Q: The starting design is a 77-residue helical minibinder, and its target is a FixH family protein from Alphaproteobacteria.

Target: MLKIISAFRALTAAGALTLSVAAYAAAADYAFEPVSAEIKSGKGSEVAVRLINKATGKPVSGAVLFRTQLDMSPDGMGGMLAEHKAMPAEEPGVYKFHADLSMAGGWALKIMAKVPGEADTVQGTVVFQAK

Starting binder: SLKDLIEIIKMTEEIMDILEHPKKYFGDDDDRIKMVRSAVIALAGEILDVINDKGLSDDAKLRKIKKKLRIFLKRLQ

The two are predicted to dock like this:
């Protein structure tokens, strides 16, 4: 039945999704939001988020975003990854990247961050629309 | 179904034409051509994951593959 399609033979991926309830609880005290939800597709697109302490309403500087993934999961293509590089940002609580976005459409930046004063990892996902 | 398979074949042929004749679609935009080649590799991985998903019927696999190909081609524009 799928013999023509199976010509792209590859190993079965049975990966386990590992999400920690504790990490989710830590993310509930903080919010990542887009600086601009609309971005450009193509090479060197600017992707930026703001980290806000939900209790104080204040921006959070000095966080270390130690794991970031940028993918097209909003369009159902989570394996479509974009290369991205952290860039300096002037504004406190802003975390900026230059990204190579292969296509227009929905892109999610998935973040794991170490926030000063927090023992637990802070996680967030921010959706952008590339045009 | 056979209709889904035919659509998959047609869209696959279009993707192959894009890969074989990139200047026809993107001119001399070498950066765009490189990014599209990488995107096709990622698409192939997405399709293989669907093929290998034991939780899907054969018909569900065809429908998912068709949808991924359609979205991919739409987003290249």
């Amino acid at each position: 039945m799928l013999k023509i399609i199976s010509a792209f033979r590859a190993l079965t991926a049975a990966g386990a999704l590992t999400l920690s309830v504790a990490a989710y609880a830590a993310a509930a005290d903080y919010a990542f939001e887009p600086v601009s939800a609309e971005i450009k597709s193509g090479k060197g697109s600017e992707v930026a988020v703001r980290l806000i302490n939900k209790a104080t309403g204040k921006p959070v500087s000095g966080a270390v975003l130690f794991r970031t993934q940028l993918d097209m999961s909003p369009d159902g293509m989570g394996g479509m990854l974009a290369e991205h590089k952290a860039m300096p940002a002037e504004e406190p609580g802003v975390y900026k990247f230059h990204a190579d976005l292969s296509m227009a459409g929905g892109w999610a930046l998935k973040i794991m961050a170490k926030v000063p004063g927090e023992a637990d990892t802070v996680q967030g996902t921010v959706v952008f629309q590339a045009k | 179904s056979l209709k889904d398979l035919i659509e998959i074949i047609k869209m696959t042929e279009e993707i192959m034409d894009i890969l074989e004749h990139p200047k026809k679609y993107f001119g001399d935009d070498d950066d765009r051509i490189k990014m599209v080649r990488s995107a096709v590799i990622a698409l192939a991985g997405e399709i293989l994951d669907v093929i290998n998903d034991k939780g899907l019927s054969d018909d569900a696999k065809l429908r998912k593959i068709k949808k991924k190909l359609r979205i991919f081609l739409k987003r290249l524009q």

How does this binder sit on the target?

A: The predictions cannot place it reliably. All structures and binding outcomes here are computed, with no measured affinity behind them. Each variant mutates the best binder so far, called the template, and is compared with it.

Q: What do p.Arg32Gly, p.Met35Ala and p.Leu48Gln do together?

A: They are predicted to be damaging. Binder helix 3 loses two long side chains and trades a leucine for a polar amide. Glycine may destabilize the helix, but neither design has a dependable placement to explain the result. The starting design remains the template.

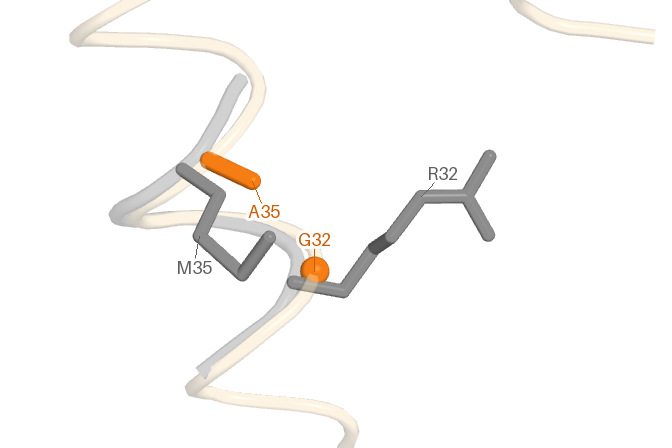
Close-up of p.Met35Ala and p.Arg32Gly with the old binder overlaid on the new pose, old side chains gray and new ones orange; target residues, blue when drawn, are out of range. Throughout, dashed lines are the polar contacts of just the one model drawn; only those that persist from model to model count as bonds in the text.

Q: What about p.Asp58Ile?

A: This is also predicted to be damaging. A branched hydrocarbon replaces a negative charge in binder helix 4, with no trustworthy contacts before or after to say why that matters.

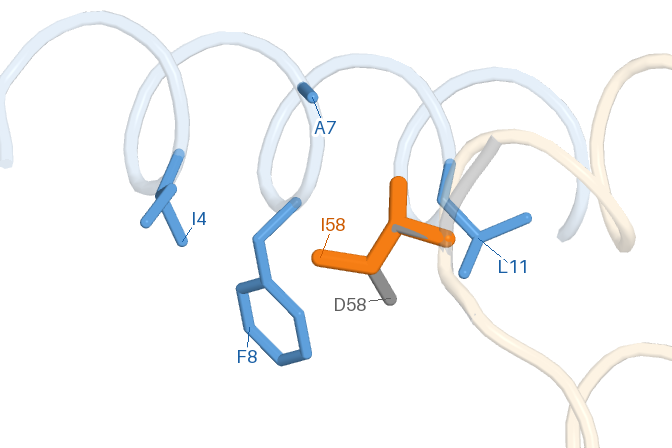
Overlay of p.Asp58Ile with target Ile4, Ala7, Phe8 and Leu11.

Q: How does p.Ala42Ile fare?

A: The prediction is that it is damaging. Extra hydrophobic bulk at this point on helix 3 leaves the binder without a defined site.

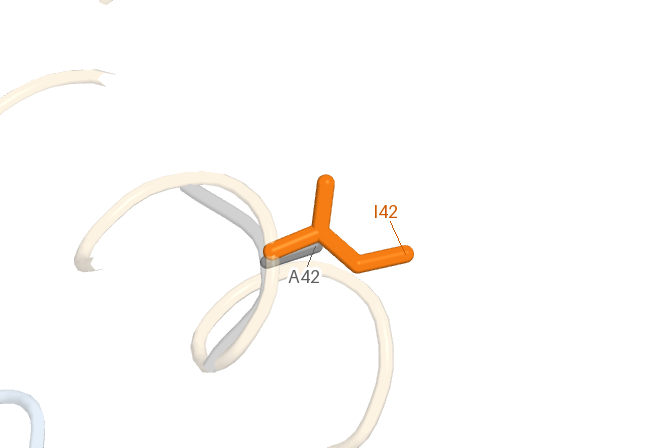
Overlay of p.Ala42Ile, with no target residue near enough to draw.

Q: And p.Ile71Arg?

A: It is expected to be damaging. Binder helix 4 exchanges a hydrophobic side chain for a long, positive one, and how it meets the target remains uncertain.

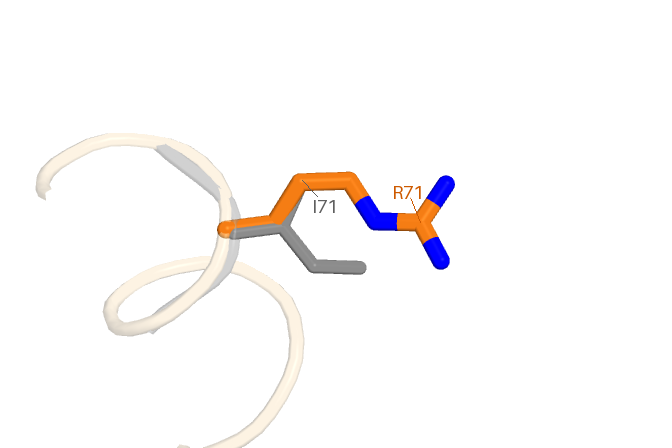
Overlay of p.Ile71Arg, with the target out of range.

Q: What happens with p.Asp58Pro?

A: Proline is predicted to be damaging here, as isoleucine is. Both remove the same carboxylate from binder helix 4, so the aspartate may be useful, though no reliable contact shows how.

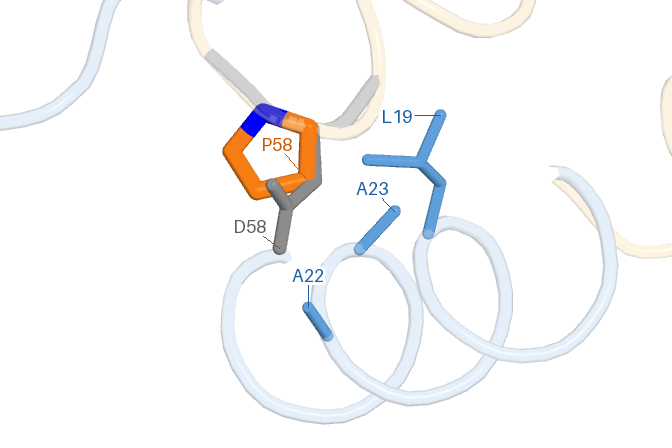
Overlay of p.Asp58Pro with target Leu19, Ala22 and Ala23.

Q: How about p.Met35Ala, p.Glu46Asp and p.Phe72Leu?

A: The combination is computed to be damaging. Side chains shrink on binder helices 3 and 4, while position 46 keeps its negative charge. The binder's location is still unresolved, and no single mutation can be blamed.

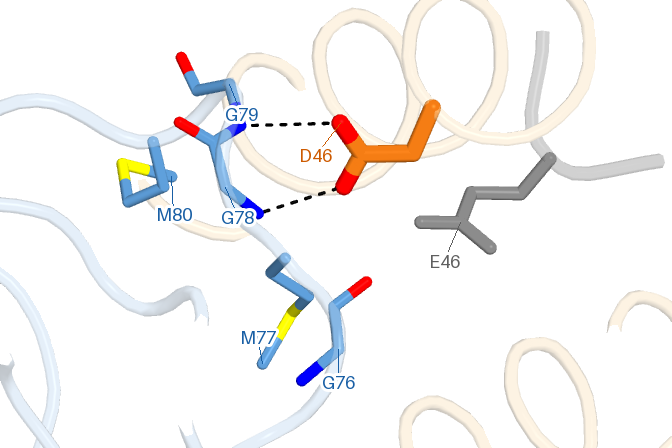
Close-up of p.Glu46Asp with target Gly76 through Met80.

Q: What comes of p.Asp31Trp, p.Glu46Ser and p.Asn52Ser?

A: A damaging effect is predicted. Binder helix 3 sheds two negative charges and gains a large aromatic group, yet no convincing interface emerges.

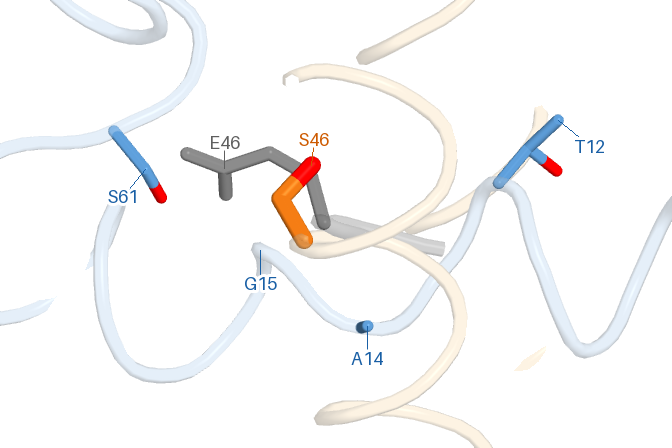
Overlay of p.Glu46Ser with target Thr12, Ala14, Gly15 and Ser61.

Q: And p.Leu48Asp with p.Asn52Val?

A: That pair is predicted to be damaging. Aspartate and valine are both relatively poor helix formers and could weaken binder helix 3, an inference from chemistry alone since the docking stays ambiguous.

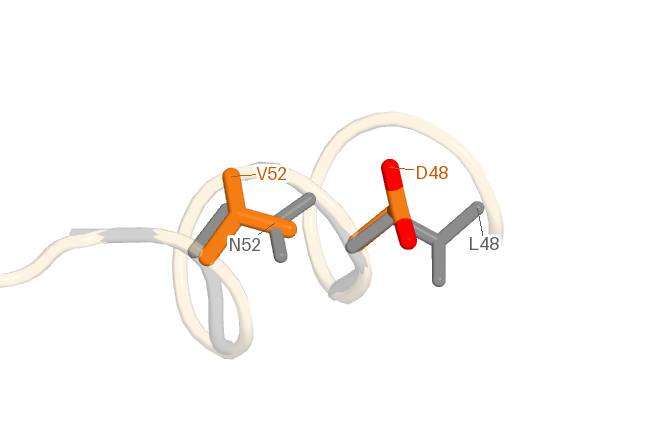
Overlay of p.Leu48Asp and p.Asn52Val, with no target residue in range.

Q: What is the effect of p.Lys68Gln with p.Arg75Met?

A: It is damaging, according to the predictions. Binder helix 4 loses two positive charges, but neither design sits definitely enough to identify any partners for them.

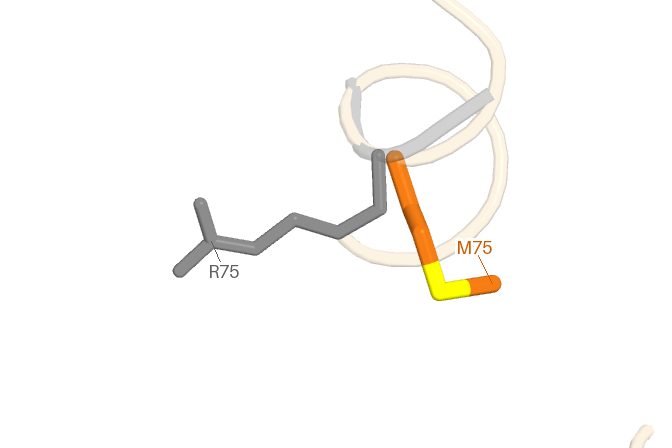
Overlay of p.Arg75Met, with no target residue close enough to show.

Q: How does p.Leu43Val compare?

A: It is predicted to be damaging, so the starting design is still the template. The shorter, beta-branched valine may suit binder helix 3 less well, but there are no dependable target contacts to consult.

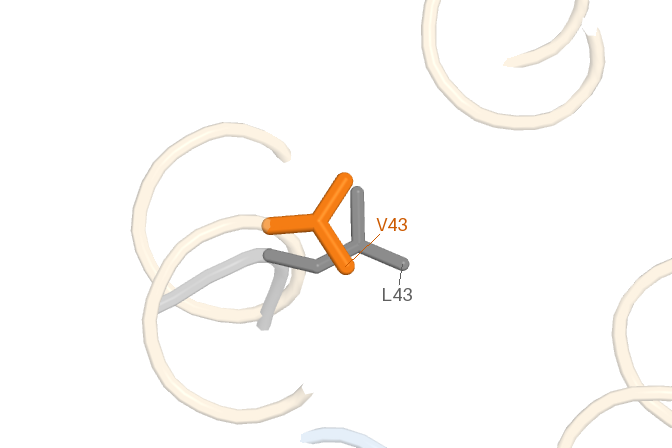
Overlay of p.Leu43Val, with the target too distant to draw.

Q: What do p.Ala42Gln and p.Glu46Met do?

A: Together they are predicted to be strongly advantageous, and this variant becomes the template. The previously unplaced binder now has a defined site, with both new helix 3 residues touching the target. Binder Gln42 rests against target Met80 and hydrogen bonds to the backbone of target Leu81, both in a strand. Binder Met46 lies against target Met77 and Gly79 in the adjoining loop, and also reaches Met80.

A surface of methionines and glycines plausibly suits a flexible, nonpolar methionine better than a glutamate, whose charge is costly to bury. Glutamine can hydrogen bond to exposed backbone, which the side chains of alanine and isoleucine cannot. Because the mutations arrive together, the credit belongs to the pair.

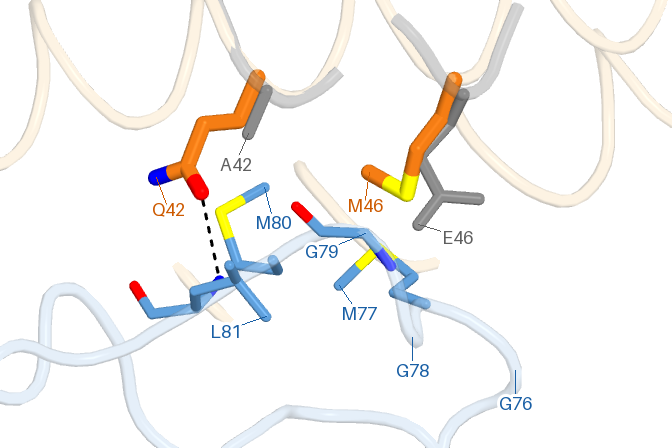
Close-up of p.Glu46Met and p.Ala42Gln with target Gly76 through Leu81.

Q: What about p.Met35Tyr with p.Arg75Asn?

A: They are predicted to be severely damaging, and neither is kept. In the template, Arg75 on binder helix 4 forms a salt bridge with target Asp75 and lies along target Met103, Ala104 and Gly105. The shorter, neutral asparagine loses the salt bridge and the Gly105 contact, although a backbone-to-backbone hydrogen bond with target Ala104 survives.

On helix 3, binder Met35 touches target Gly42, Lys43, Asp100 and Ser102, and tyrosine keeps all but Gly42. Elsewhere, binder Asp31 parts from target Lys43, while binder Lys68 gains contact with target Met77. The lost charge pair is a likely contributor, but its effect is not isolated.

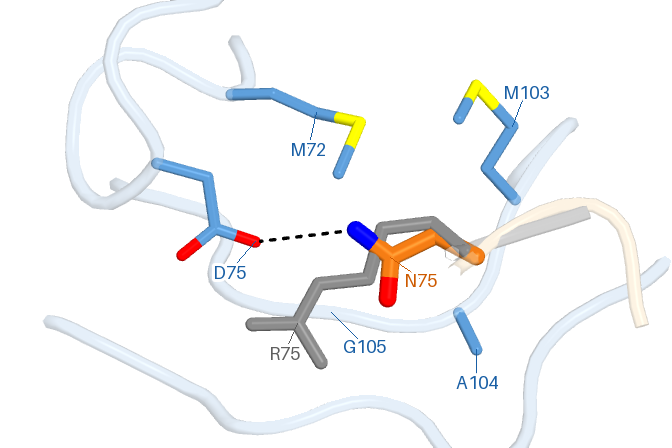
Close-up of p.Arg75Asn with target Met72, Asp75, Met103, Ala104 and Gly105.

Q: How do p.Asp31Pro and p.Ala39Val fare?

A: The predictions make them highly damaging, so the template stands. Binder Asp31 touches target Lys43 and binder Ala39 sits against target Met80 beforehand, whereas the variant has no settled position. Proline could distort binder helix 3, or valine could crowd a close fit against that methionine.

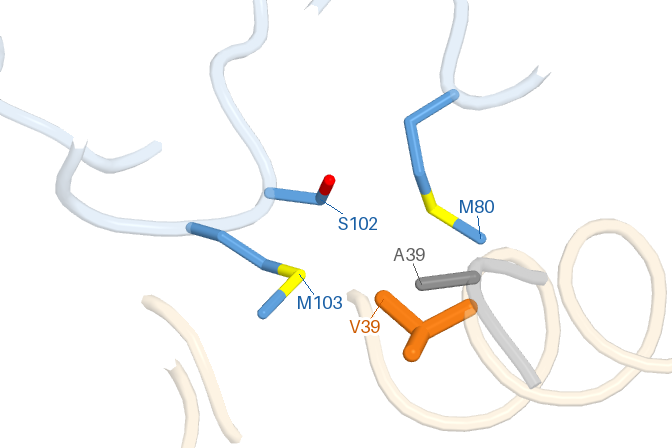
Close-up of p.Ala39Val with target Met80, Ser102 and Met103.

Q: And p.Met35Leu?

A: It is predicted to be advantageous and joins the template. Leucine on binder helix 3 meets the same target residues as methionine: Gly42, Lys43, Asp100 and Ser102. The contacts therefore do not explain the gain. Leucine favors helices and has fewer rotatable bonds, so it may fill the same space with less loss of freedom.

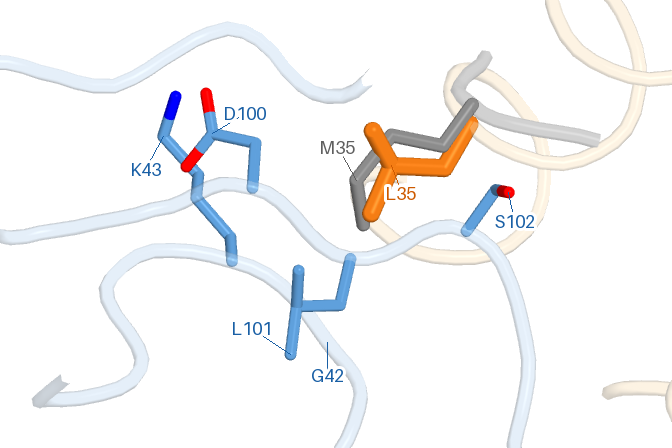
Close-up of p.Met35Leu with target Gly42, Lys43, Asp100, Leu101 and Ser102.

Q: What does p.Met16Leu do?

A: It is predicted to be tolerated, with essentially no change, and the template stays as it is. This position on binder helix 1 makes no persistent contact with the target as either hydrophobic residue.

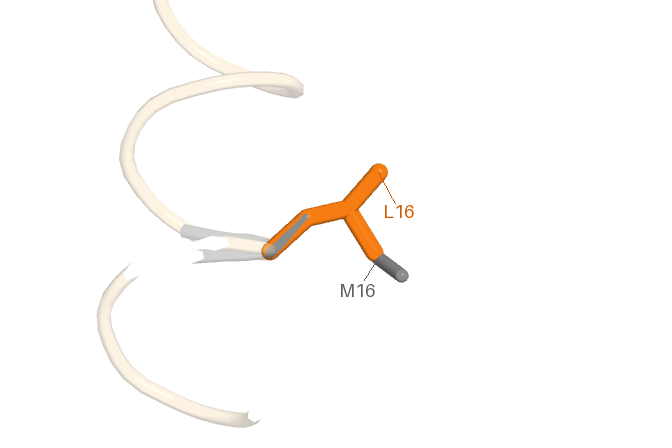
Close-up of p.Met16Leu, with no target residue near enough to appear.

Q: What if p.Met16Leu comes with p.Lys64Glu and p.Ile71Thr?

A: This set is predicted to be advantageous, and all three enter the template. Binder positions 16 and 64 have no lasting target contact before or after. Position 71, on binder helix 4, touches target Met77 as either isoleucine or threonine, so the contacts offer no clear explanation.

Since p.Met16Leu is neutral alone, the benefit probably involves the other mutations. The smaller, more polar threonine might sit better beside the target loop, or the charge reversal at position 64 might ease repulsion along the lysine-rich helix 4.

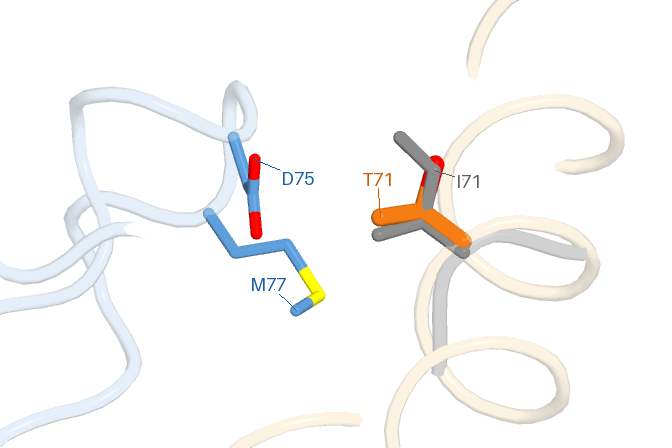
Close-up of p.Ile71Thr with target Asp75 and Met77.

Q: How about p.Met46Ser, p.Lys68Thr and p.Phe72Tyr?

A: A strongly damaging effect is predicted, and the template is unchanged. In the template, binder Met46 covers target Met77, Gly79 and Met80. On helix 4, binder Lys68 hydrogen bonds to the backbone of target Gly76, and binder Phe72 presses against target Met80 and Met103.

The variant can no longer be placed reliably. Serine and threonine may be too short to reach the old partners, and tyrosine would bring a hydroxyl to a nonpolar patch. Any of these could contribute.

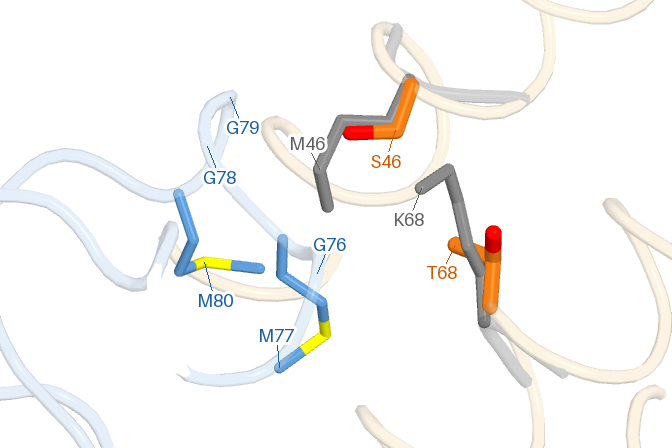
Close-up of p.Met46Ser and p.Lys68Thr, overlaid on the template's pose, with target Gly76 through Met80.

Q: What happens with p.Leu35Asn, p.Gln42Phe and p.Met46Thr?

A: These helix 3 mutations are predicted to be very damaging and are not carried forward. The binder's position becomes uncertain. Asparagine puts a polar group where binder Leu35 meets target Gly42, Lys43, Asp100 and Ser102. Phenylalanine cannot reproduce the hydrogen bond from binder Gln42 to target Leu81, and threonine lacks the reach of binder Met46 across target Met77 and Met80. Each is a plausible cause, and this variant cannot separate them.

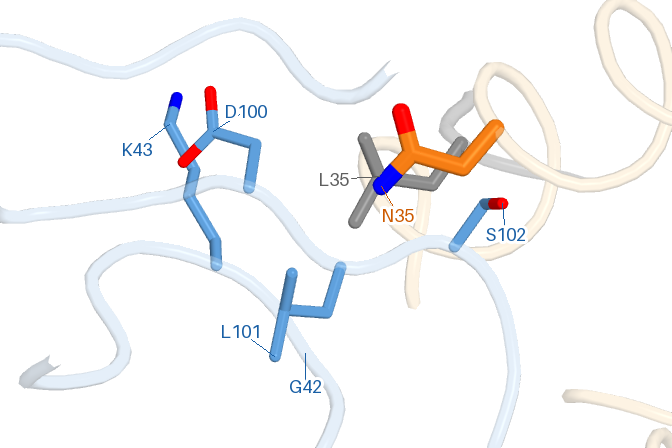
Close-up of p.Leu35Asn with target Gly42, Lys43, Asp100, Leu101 and Ser102.

Q: Where does that leave the design?

A: The best design overall carries p.Met16Leu, p.Met35Leu, p.Ala42Gln, p.Glu46Met, p.Lys64Glu and p.Ile71Thr. It is predicted to be far better than the start, with a confidently modelled interface formed by binder helices 3 and 4.

Final binder: SLKDLIEIIKMTEEILDILEHPKKYFGDDDDRIKLVRSAVIQLAGMILDVINDKGLSDDAKLREIKKKLRTFLKRLQ

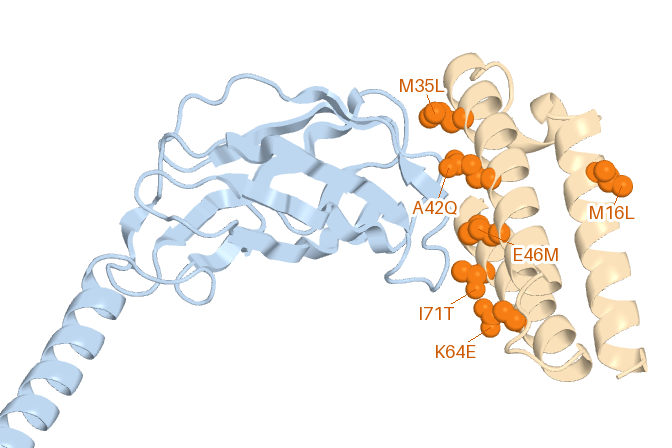
The whole final complex, with the target pale blue, the binder pale orange and side chains that differ from the start as orange spheres.

Q: What does this target want from a binder?

A: The predictions favor largely nonpolar cover for target Met77, Met80 and Met103. The binder supplies it with a long, flexible Met46, a small Ala39, an aromatic Phe72 and an aliphatic Leu76, while Thr71 suffices beside target Met77. At binder position 35, leucine is favored over methionine, the only gain traced to a single mutation.

Around that patch, the favored design uses long polar side chains. Binder Gln42 and Lys68 hydrogen bond to the target backbone at Leu81 and Gly76 respectively, and binder Arg75 pairs with target Asp75. Near the start of helix 3, binder Arg32 hydrogen bonds to target Ser41, and binder Asp31 touches target Lys43.

The predictions disfavor binders with acidic or short polar residues at 46, bulky hydrophobes at 42, or alanine, tyrosine or asparagine at 35. They also disfavor proline at 31 combined with valine at 39, and replacements of binder Lys68, Phe72 or Arg75. Most of these cautions come from combined mutations, so they apply more firmly to the combinations than to any one position.